User: The target is gluconokinase from Trypanosomatidae.

Target sequence: MSRKVSAVVVCGPSGVGKTTVGRKLAALFKCRFEEADDYHSDANKEKMRSGVPLTDDDRAPWLRRLQKGVLAPCQGLGTASMVLPCSALRRCYRDALRGMDYCKNSKAAANTLQHTDAFFLLLSGDVKLIEERLQARQGHFMSTSLHGSQTATSEALKPTELGSTVDLDDPPSLIATEAAELIRIATTSSLRISPQPPPTDAWPGQRMLQPLSL

Starting minibinder sequence: MTKSERRRAELIAEIYEVVKRLLGKGSEEELIEPVRKLLHKYGIYGQTPEAVLNFAAQAVRKYLESQ

Predicted starting complex, target first:
């Protein structure tokens, strides 16, 4: 049974083009676009403005607000009805956005958050390239050690996480079009395409290419 | 041809070779794990068995169209 994808979350470190890719992807799906950073509390925005890193306690209500207020309402609206640029660097943050409980070690937890079917598009690249982009944009005062901290906390997609890792070296338009294709393939029930070649199709793959008989 | 276009063509060719090698020996279900491992190698994760088979069918189609 194919997976549902109600939303696409564009992930990656600060400054790597999440918003640019996200806007292109939203245009391809003709869907809503929301910035995750707009949903931070005033206290979190103040911490970020003053250069103080957020803690997991700071992020928890932000992630809950995104899940309940932005992602969950997209369930049932169709494939890729929302695109959300959001750093979501750790697996537990991505789990929270899917509506999974941070406290998975609790055996007494009866209340499950509403699941959201999100595809995570993780923008990844050479640490040196990312550092060069950050230095060029921030002048000399931005520390590469601050970026290195973000890189050190970034967690790759688990094999079970619906999503794809893409190279930051690629143009944003290519990233968006390839991601859209992956999502369409992942959400299509039974993709049956007639073989285009060839009359000598003793080819073992013939069965996979033919339409289902009704 | 960009680096990503080259990687996608390589994935397609690798999937085609897996399908070619295995299909005559069993059912479609035997394609799932080998193709899923290729998808993981190329950074594509979380696919259901049906989606893996859809990727395989699409890859075979694209490979044959490129010949």
């Amino acid at each position: 049974m194919s997976r549902k994808v109600s939303a696409v979350v564009v992930c990656g470190p600060s400054g790597v083009g999440k918003t640019t890719v996200g806007r292109k992807l939203a245009a391809l799906f003709k869907c809503r676009f929301e910035e995750a950073d707009d949903y931070h509390s005033d206290a979190n925005k103040e911490k970020m403005r003053s250069g103080v890193p957020l803690t997991d306690d700071d992020r928890a209500p932000w992630l809950r607000r995104l899940q309940k207020g932005v992602l969950a309402p997209c369930q049932g609206l169709g494939t890729a009805s929302m695109v959300l640029p959001c750093s979501a660097l750790r697996r537990c943050y991505r789990d929270a956005l899917r509506g999974m409980d941070y406290c998975k070690n609790s055996k007494a937890a009866a209340n499950t958050l509403q699941h959201t079917d999100a595809f995570f598009l993780l923008l990844s690249g050479d640490v040196k390239l990312i550092e060069e982009r950050l230095q060029a944009r921030q002048g000399h005062f931005m520390s590469t050690s601050l970026h290195g901290s973000q890189t050190a906390t970034s967690e790759a997609l688990k094999p079970t996480e619906l999503g794809s890792t893409v190279d930051l070296d690629d143009p944003p338009s290519l990233i968006a079009t390839e991601a859209a294709e992956l999502i369409r393939i992942a959400t299509t029930s039974s993709l049956r395409i007639s073989p285009q070649p060839p009359p000598t199709d003793a080819w073992p793959g013939q069965r996979m290419l033919q339409p289902l008989s009704l | 041809m960009t680096k990503s276009e080259r990687r996608r063509a390589e994935l397609i060719a690798e999937i085609y070779e897996v399908v070619k090698r295995l299909l005559g020996k069993g059912s479609e279900e035997e394609l799932i794990e080998p193709v899923r491992k290729l998808l993981h190698k190329y950074g594509i994760y979380g696919q259901t068995p049906e989606a893996v088979l859809n990727f395989a069918a699409q890859a075979v189609r694209k490979y044959l169209e490129s010949q």

Expert: All structures and binding effects discussed here are computed predictions, not measurements.

User: In the first round, what's the binding outcome of I44A with G46K?

Expert: A large predicted reduction. In the starting binder's loop, I44 rests against target L182, while the G46 backbone hydrogen-bonds to target R3 and P159. The variant has no reliable modelled placement. Alanine may give up hydrophobic contact and lysine may crowd the loop, but their effects cannot be separated.

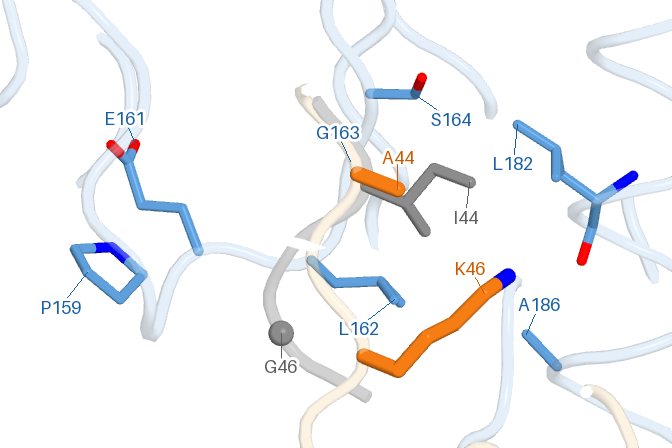
I44A and G46K are laid onto the starting pose near target P159, L162 and L182, with old side chains gray, new ones orange and target residues blue. Dashes in these pictures mark polar contacts in a single prediction; the text goes by what most predictions agree on, which may be fewer bonds.

User: Is S4E a gain, a loss or neutral for binding?

Expert: A predicted loss. S4, in the binder's first helix, hydrogen-bonds to target D170. Glutamate puts a negative charge beside target D170 and E178, which probably repel it. The binder shifts, and its Y16 and K20 leave target W203.

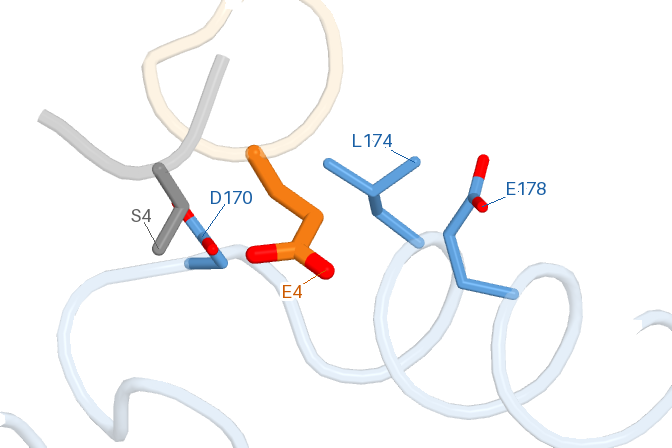
S4E is shown with target D170, L174 and E178.

User: Could T48E with F55Y boost affinity?

Expert: No, predicted binding stays level. Binder loop position 48 still touches target R3, and position 55 in the third helix still lies against target L182 and I185. Tyrosine keeps the aromatic ring, which plausibly suits that hydrophobic patch.

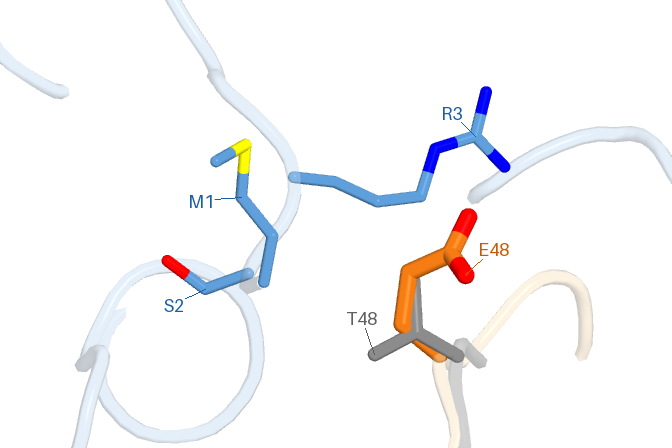
T48E is shown with target M1, S2 and R3.

User: What does K3R do to binding?

Expert: Nothing notable, by prediction. The lysine in the binder's first helix forms a salt bridge with target D167. Arginine reaches target D169 too, but either positive side chain appears sufficient.

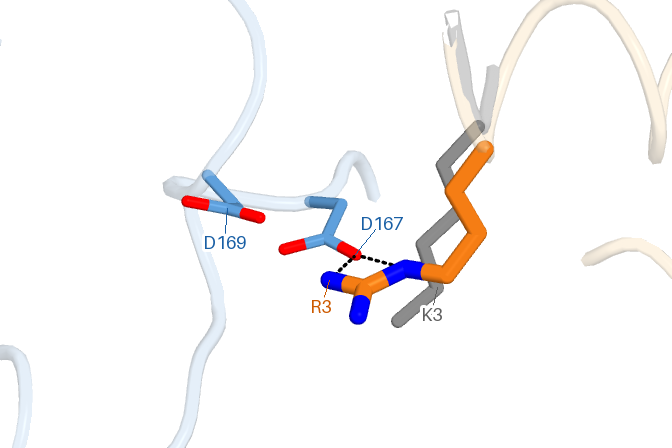
The binder's K3R is shown with target D167 and D169.

User: What's the outcome of E28Q with L31V?

Expert: No meaningful shift in predicted binding. Both original residues, in the binder's second helix, touch target M208. Glutamine instead meets target R192 and I193, hydrogen-bonding to the latter's backbone, while valine only grazes I193. The exchange seems roughly even.

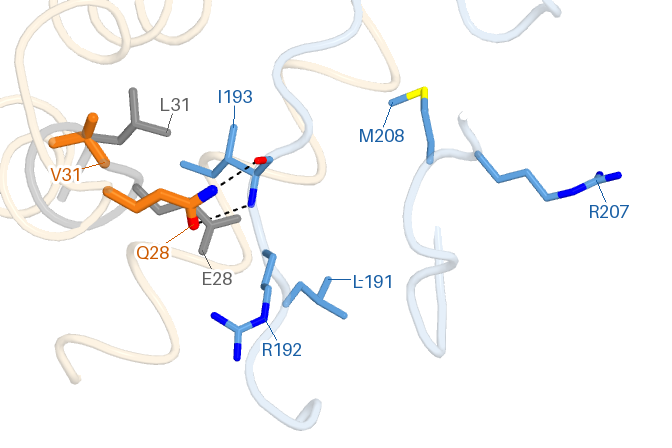
E28Q and L31V are shown with target R192, I193 and M208.

User: How would you label Y45I: gain, loss or neutral?

Expert: A predicted loss. Binder Y45 lies against target L157 and P159 and pairs its backbone with target G163. Isoleucine keeps these contacts, but neighboring binder G46 loses its backbone bond to P159. The branched side chain may seat the loop less well than a flat ring.

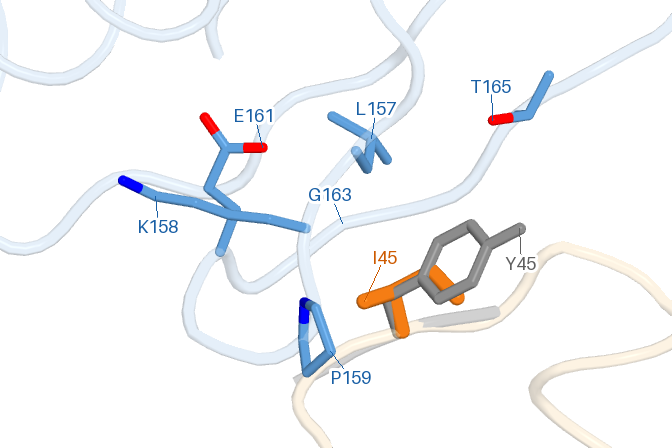
Y45I is shown with target L157, P159 and G163.

User: Could R8L with T48S strengthen binding?

Expert: No, the pair is predicted to reduce it. R8, in the binder's first helix, loses its salt bridge to target E178, and leucine touches target L212 instead. Serine keeps little of threonine's contact with target R3. The binder shifts and picks up contacts with target I193 and S190, apparently too little to compensate.

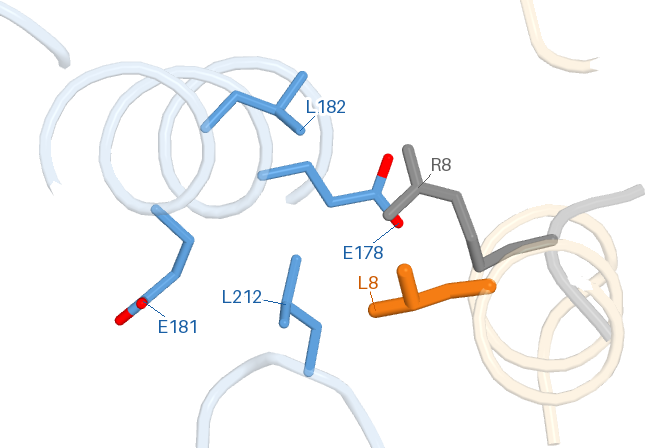
R8L is shown with target E178, E181 and L212.

User: What does R8L do alone?

Expert: It greatly weakens predicted binding. Leucine cannot replace the salt bridge to target E178, and no dependable bound arrangement emerges. This suggests that the charge matters, though the contacts don't explain why the loss is milder alongside T48S.

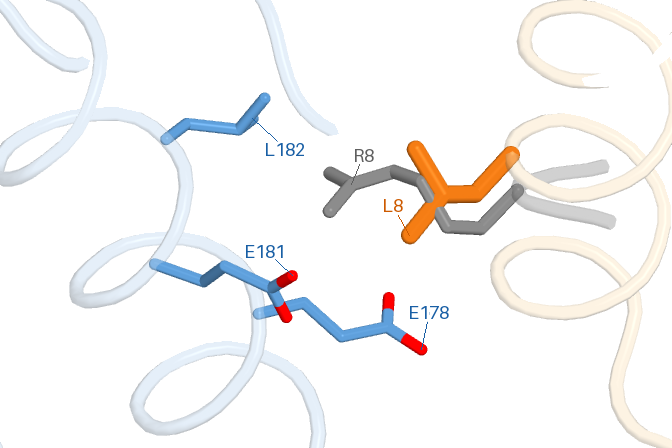
R8L is shown with target E178, E181 and L182.

User: And what's the outcome of R8Y?

Expert: A predicted reduction. Tyrosine trades the salt bridge with target E178 for a hydrogen bond to target E181. As with leucine, a neutral side chain seems a poorer match than arginine for this acidic face of the target helix.

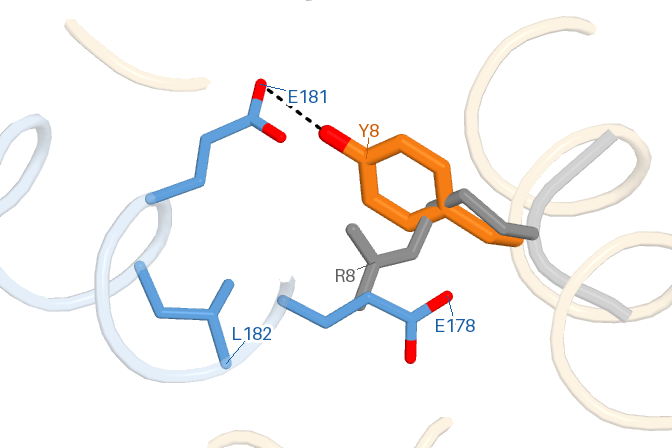
R8Y is shown with target E178, E181 and L182.

User: Is E65R a gain, a loss or neutral?

Expert: Neutral, as modelled. E65, in the binder's third helix, only brushes target Q196, and arginine finds no lasting partner. Binder Y16 and K20 lose touch with target W203 at no evident cost.

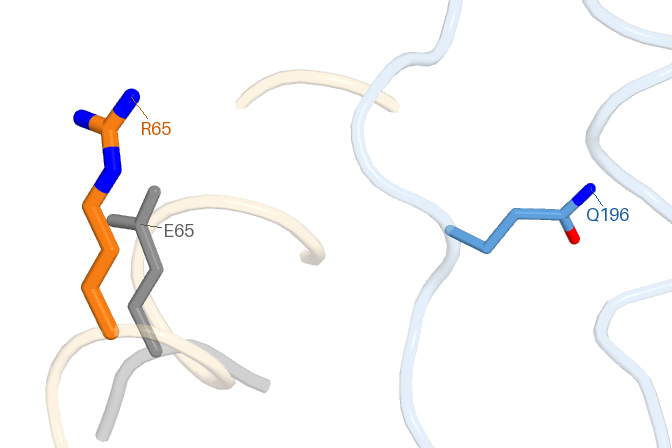
E65R is shown with target Q196.

User: Could S4Y boost affinity?

Expert: No, it is expected to reduce it. Tyrosine keeps serine's hydrogen bond to target D170, adds one to the target D167 backbone, and leans on target L174 and E178. However, the binder shifts, and its F55 leaves target L182. Both larger residues tried here displace the binder, suggesting that space is limited.

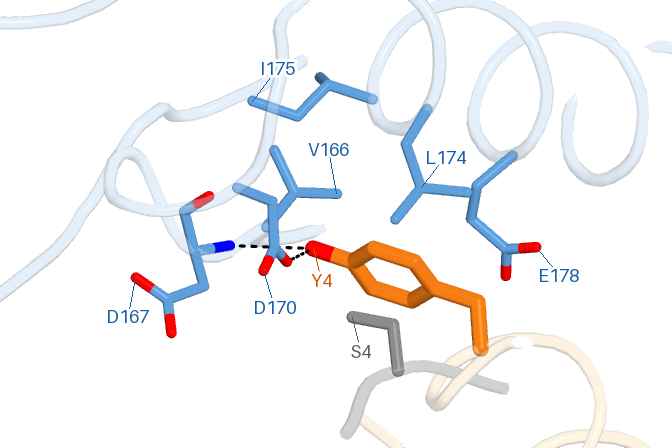
S4Y is shown with target D167, D170, L174 and E178.

User: What do G46A and T48S do together?

Expert: They weaken predicted binding. Alanine retains glycine's backbone bonds and adds contact with target T160, E161 and L162, while serine scarcely reaches target R3, which threonine rests against. Crowding at binder position 46 or looser packing at 48 could be responsible. The starting design remains the current lead.

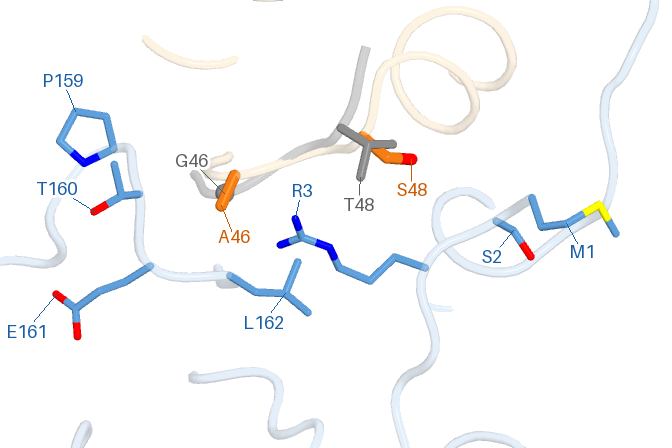
G46A and T48S are shown with target R3, P159, T160, E161 and L162.

User: What's the binding outcome of I12Y?

Expert: A predicted improvement, making this variant the current lead. Neither residue at this position in the binder's first helix holds a steady contact with the target. Elsewhere, binder L64 replaces K20 against target W203, and binder K62 loses its salt bridge to target E181. These contacts don't explain the gain.

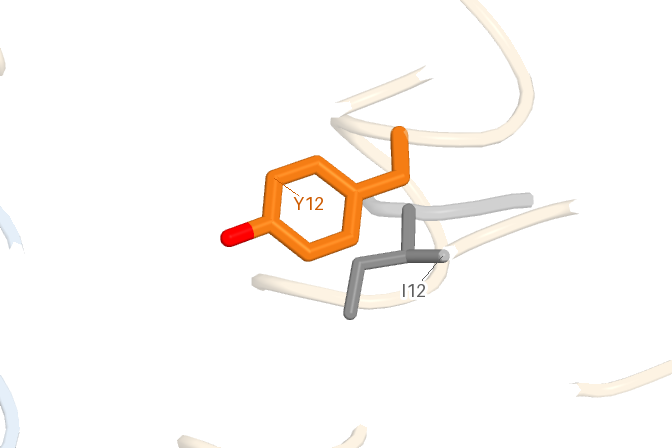
I12Y is shown with no target residue close enough to draw.

User: On that background, is G46S a gain, a loss or neutral?

Expert: A large predicted loss. Serine keeps glycine's backbone bond to target P159, hydrogen-bonds to target R3 and T160, and presses against the target loop from T160 to L162. Elsewhere, a hydrogen bond to target M1 and packing with target W203 disappear. Every variant replacing binder G46 fares worse, so this spot probably needs glycine's small size or backbone freedom.

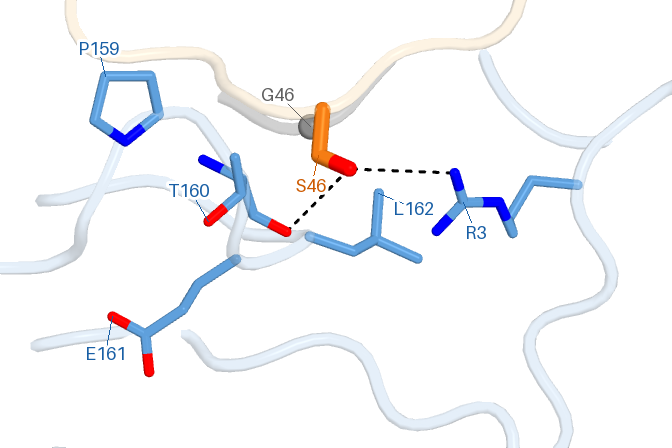
G46S is shown with target R3, P159, T160 and L162.

User: Could Q47S improve binding?

Expert: No, it is predicted to reduce it. Binder loop residue Q47 lightly touches target L162 and A186, whereas serine has no stable contact. Shortening the side chain may leave that hydrophobic surface uncovered.

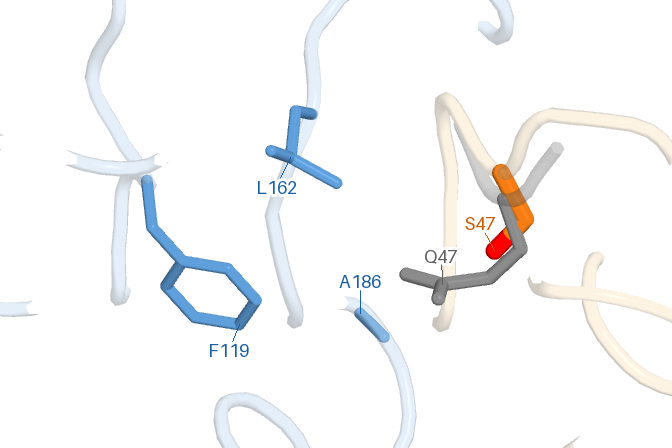
Q47S is shown with target F119, L162 and A186.

User: What does G43H with E50Q do to binding?

Expert: It strengthens predicted binding, and both changes join I12Y in the current lead. Histidine preserves the binder loop's backbone bonds to target S164 and T165 and adds packing against T165. In the third helix, glutamine stays against target S190 but gives up glutamate's hydrogen bonds to the target M1 and S190 backbones, along with its packing against M1 and S2. Better coverage of the target strand or removal of a charge could help, but this round isolates neither.

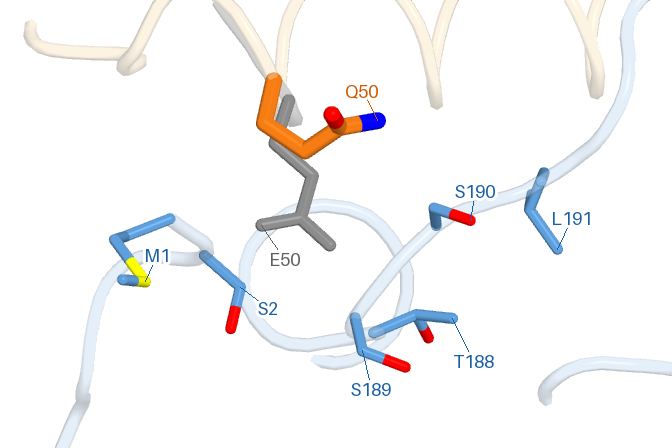
E50Q is shown with target M1, S2 and S190.

User: What's the outcome of N54G?

Expert: A predicted reduction. N54, in the binder's third helix, hydrogen-bonds to the target backbone at I185, T188 and L191. Glycine loses those bonds and only skims I185 and L191. The missing amide probably matters, and glycine may also loosen the helix.

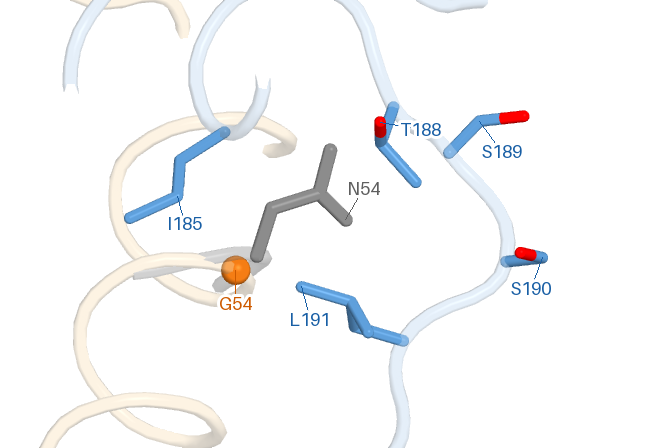
N54G is shown with target I185, T188 and L191.

User: Would you label Q47F a gain, a loss or neutral?

Expert: A predicted gain, and the change is carried forward. Where glutamine only grazes target L162 and A186, phenylalanine settles against both and against target L182. Together with the loss from serine, this suggests that the patch favors a large nonpolar side chain. Binder S4, G46 and T48 also gain hydrogen bonds, although binder N54 lets go of target I185.

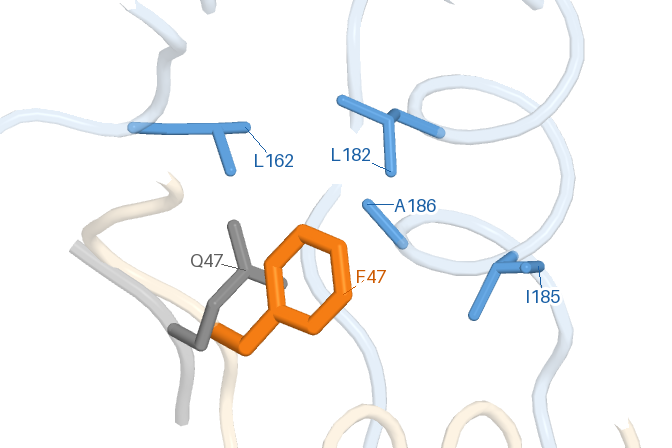
Q47F is shown with target L162, L182, I185 and A186.

User: Which design ranks best overall?

Expert: The one carrying I12Y, G43H, Q47F and E50Q. It is predicted to bind far better than the start, and its interface is modelled with confidence.

Final sequence: MTKSERRRAELYAEIYEVVKRLLGKGSEEELIEPVRKLLHKYHIYGFTPQAVLNFAAQAVRKYLESQ

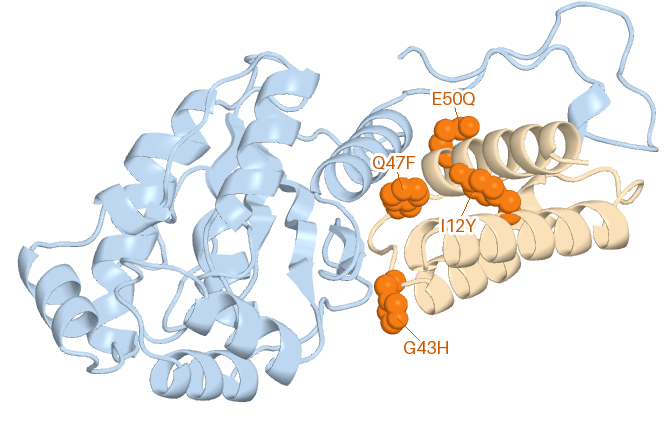
The whole final complex is shown with the target pale blue, the binder pale orange and side chains that differ from the start as orange spheres.

User: What does this target want from a binder?

Expert: The predictions favor a binder loop, positions 43 to 47, whose backbone pairs with target P159, G163 and T165. It does best with tyrosine at 45, glycine at 46 and a large hydrophobic residue at 47. Binder I44, F47 and F55 together cover the nonpolar surface formed by target L162, L182, I185 and A186.

Around that center, they favor positive side chains at binder positions 3 and 8, facing target D167 and E178, a small polar residue at 4 beside target D170, and asparagine at 54 to bond with the target backbone. Y12 and the H43 and Q50 pair are worth keeping in the binder, though the reasons are less certain.

They disfavor bulk or negative charge at binder position 4, loss of the positive charge at 8, any side chain at 46, and shortening at 47 or 54. Extra contacts alone are a poor guide, since at 4 and 46 they come with weaker predicted binding.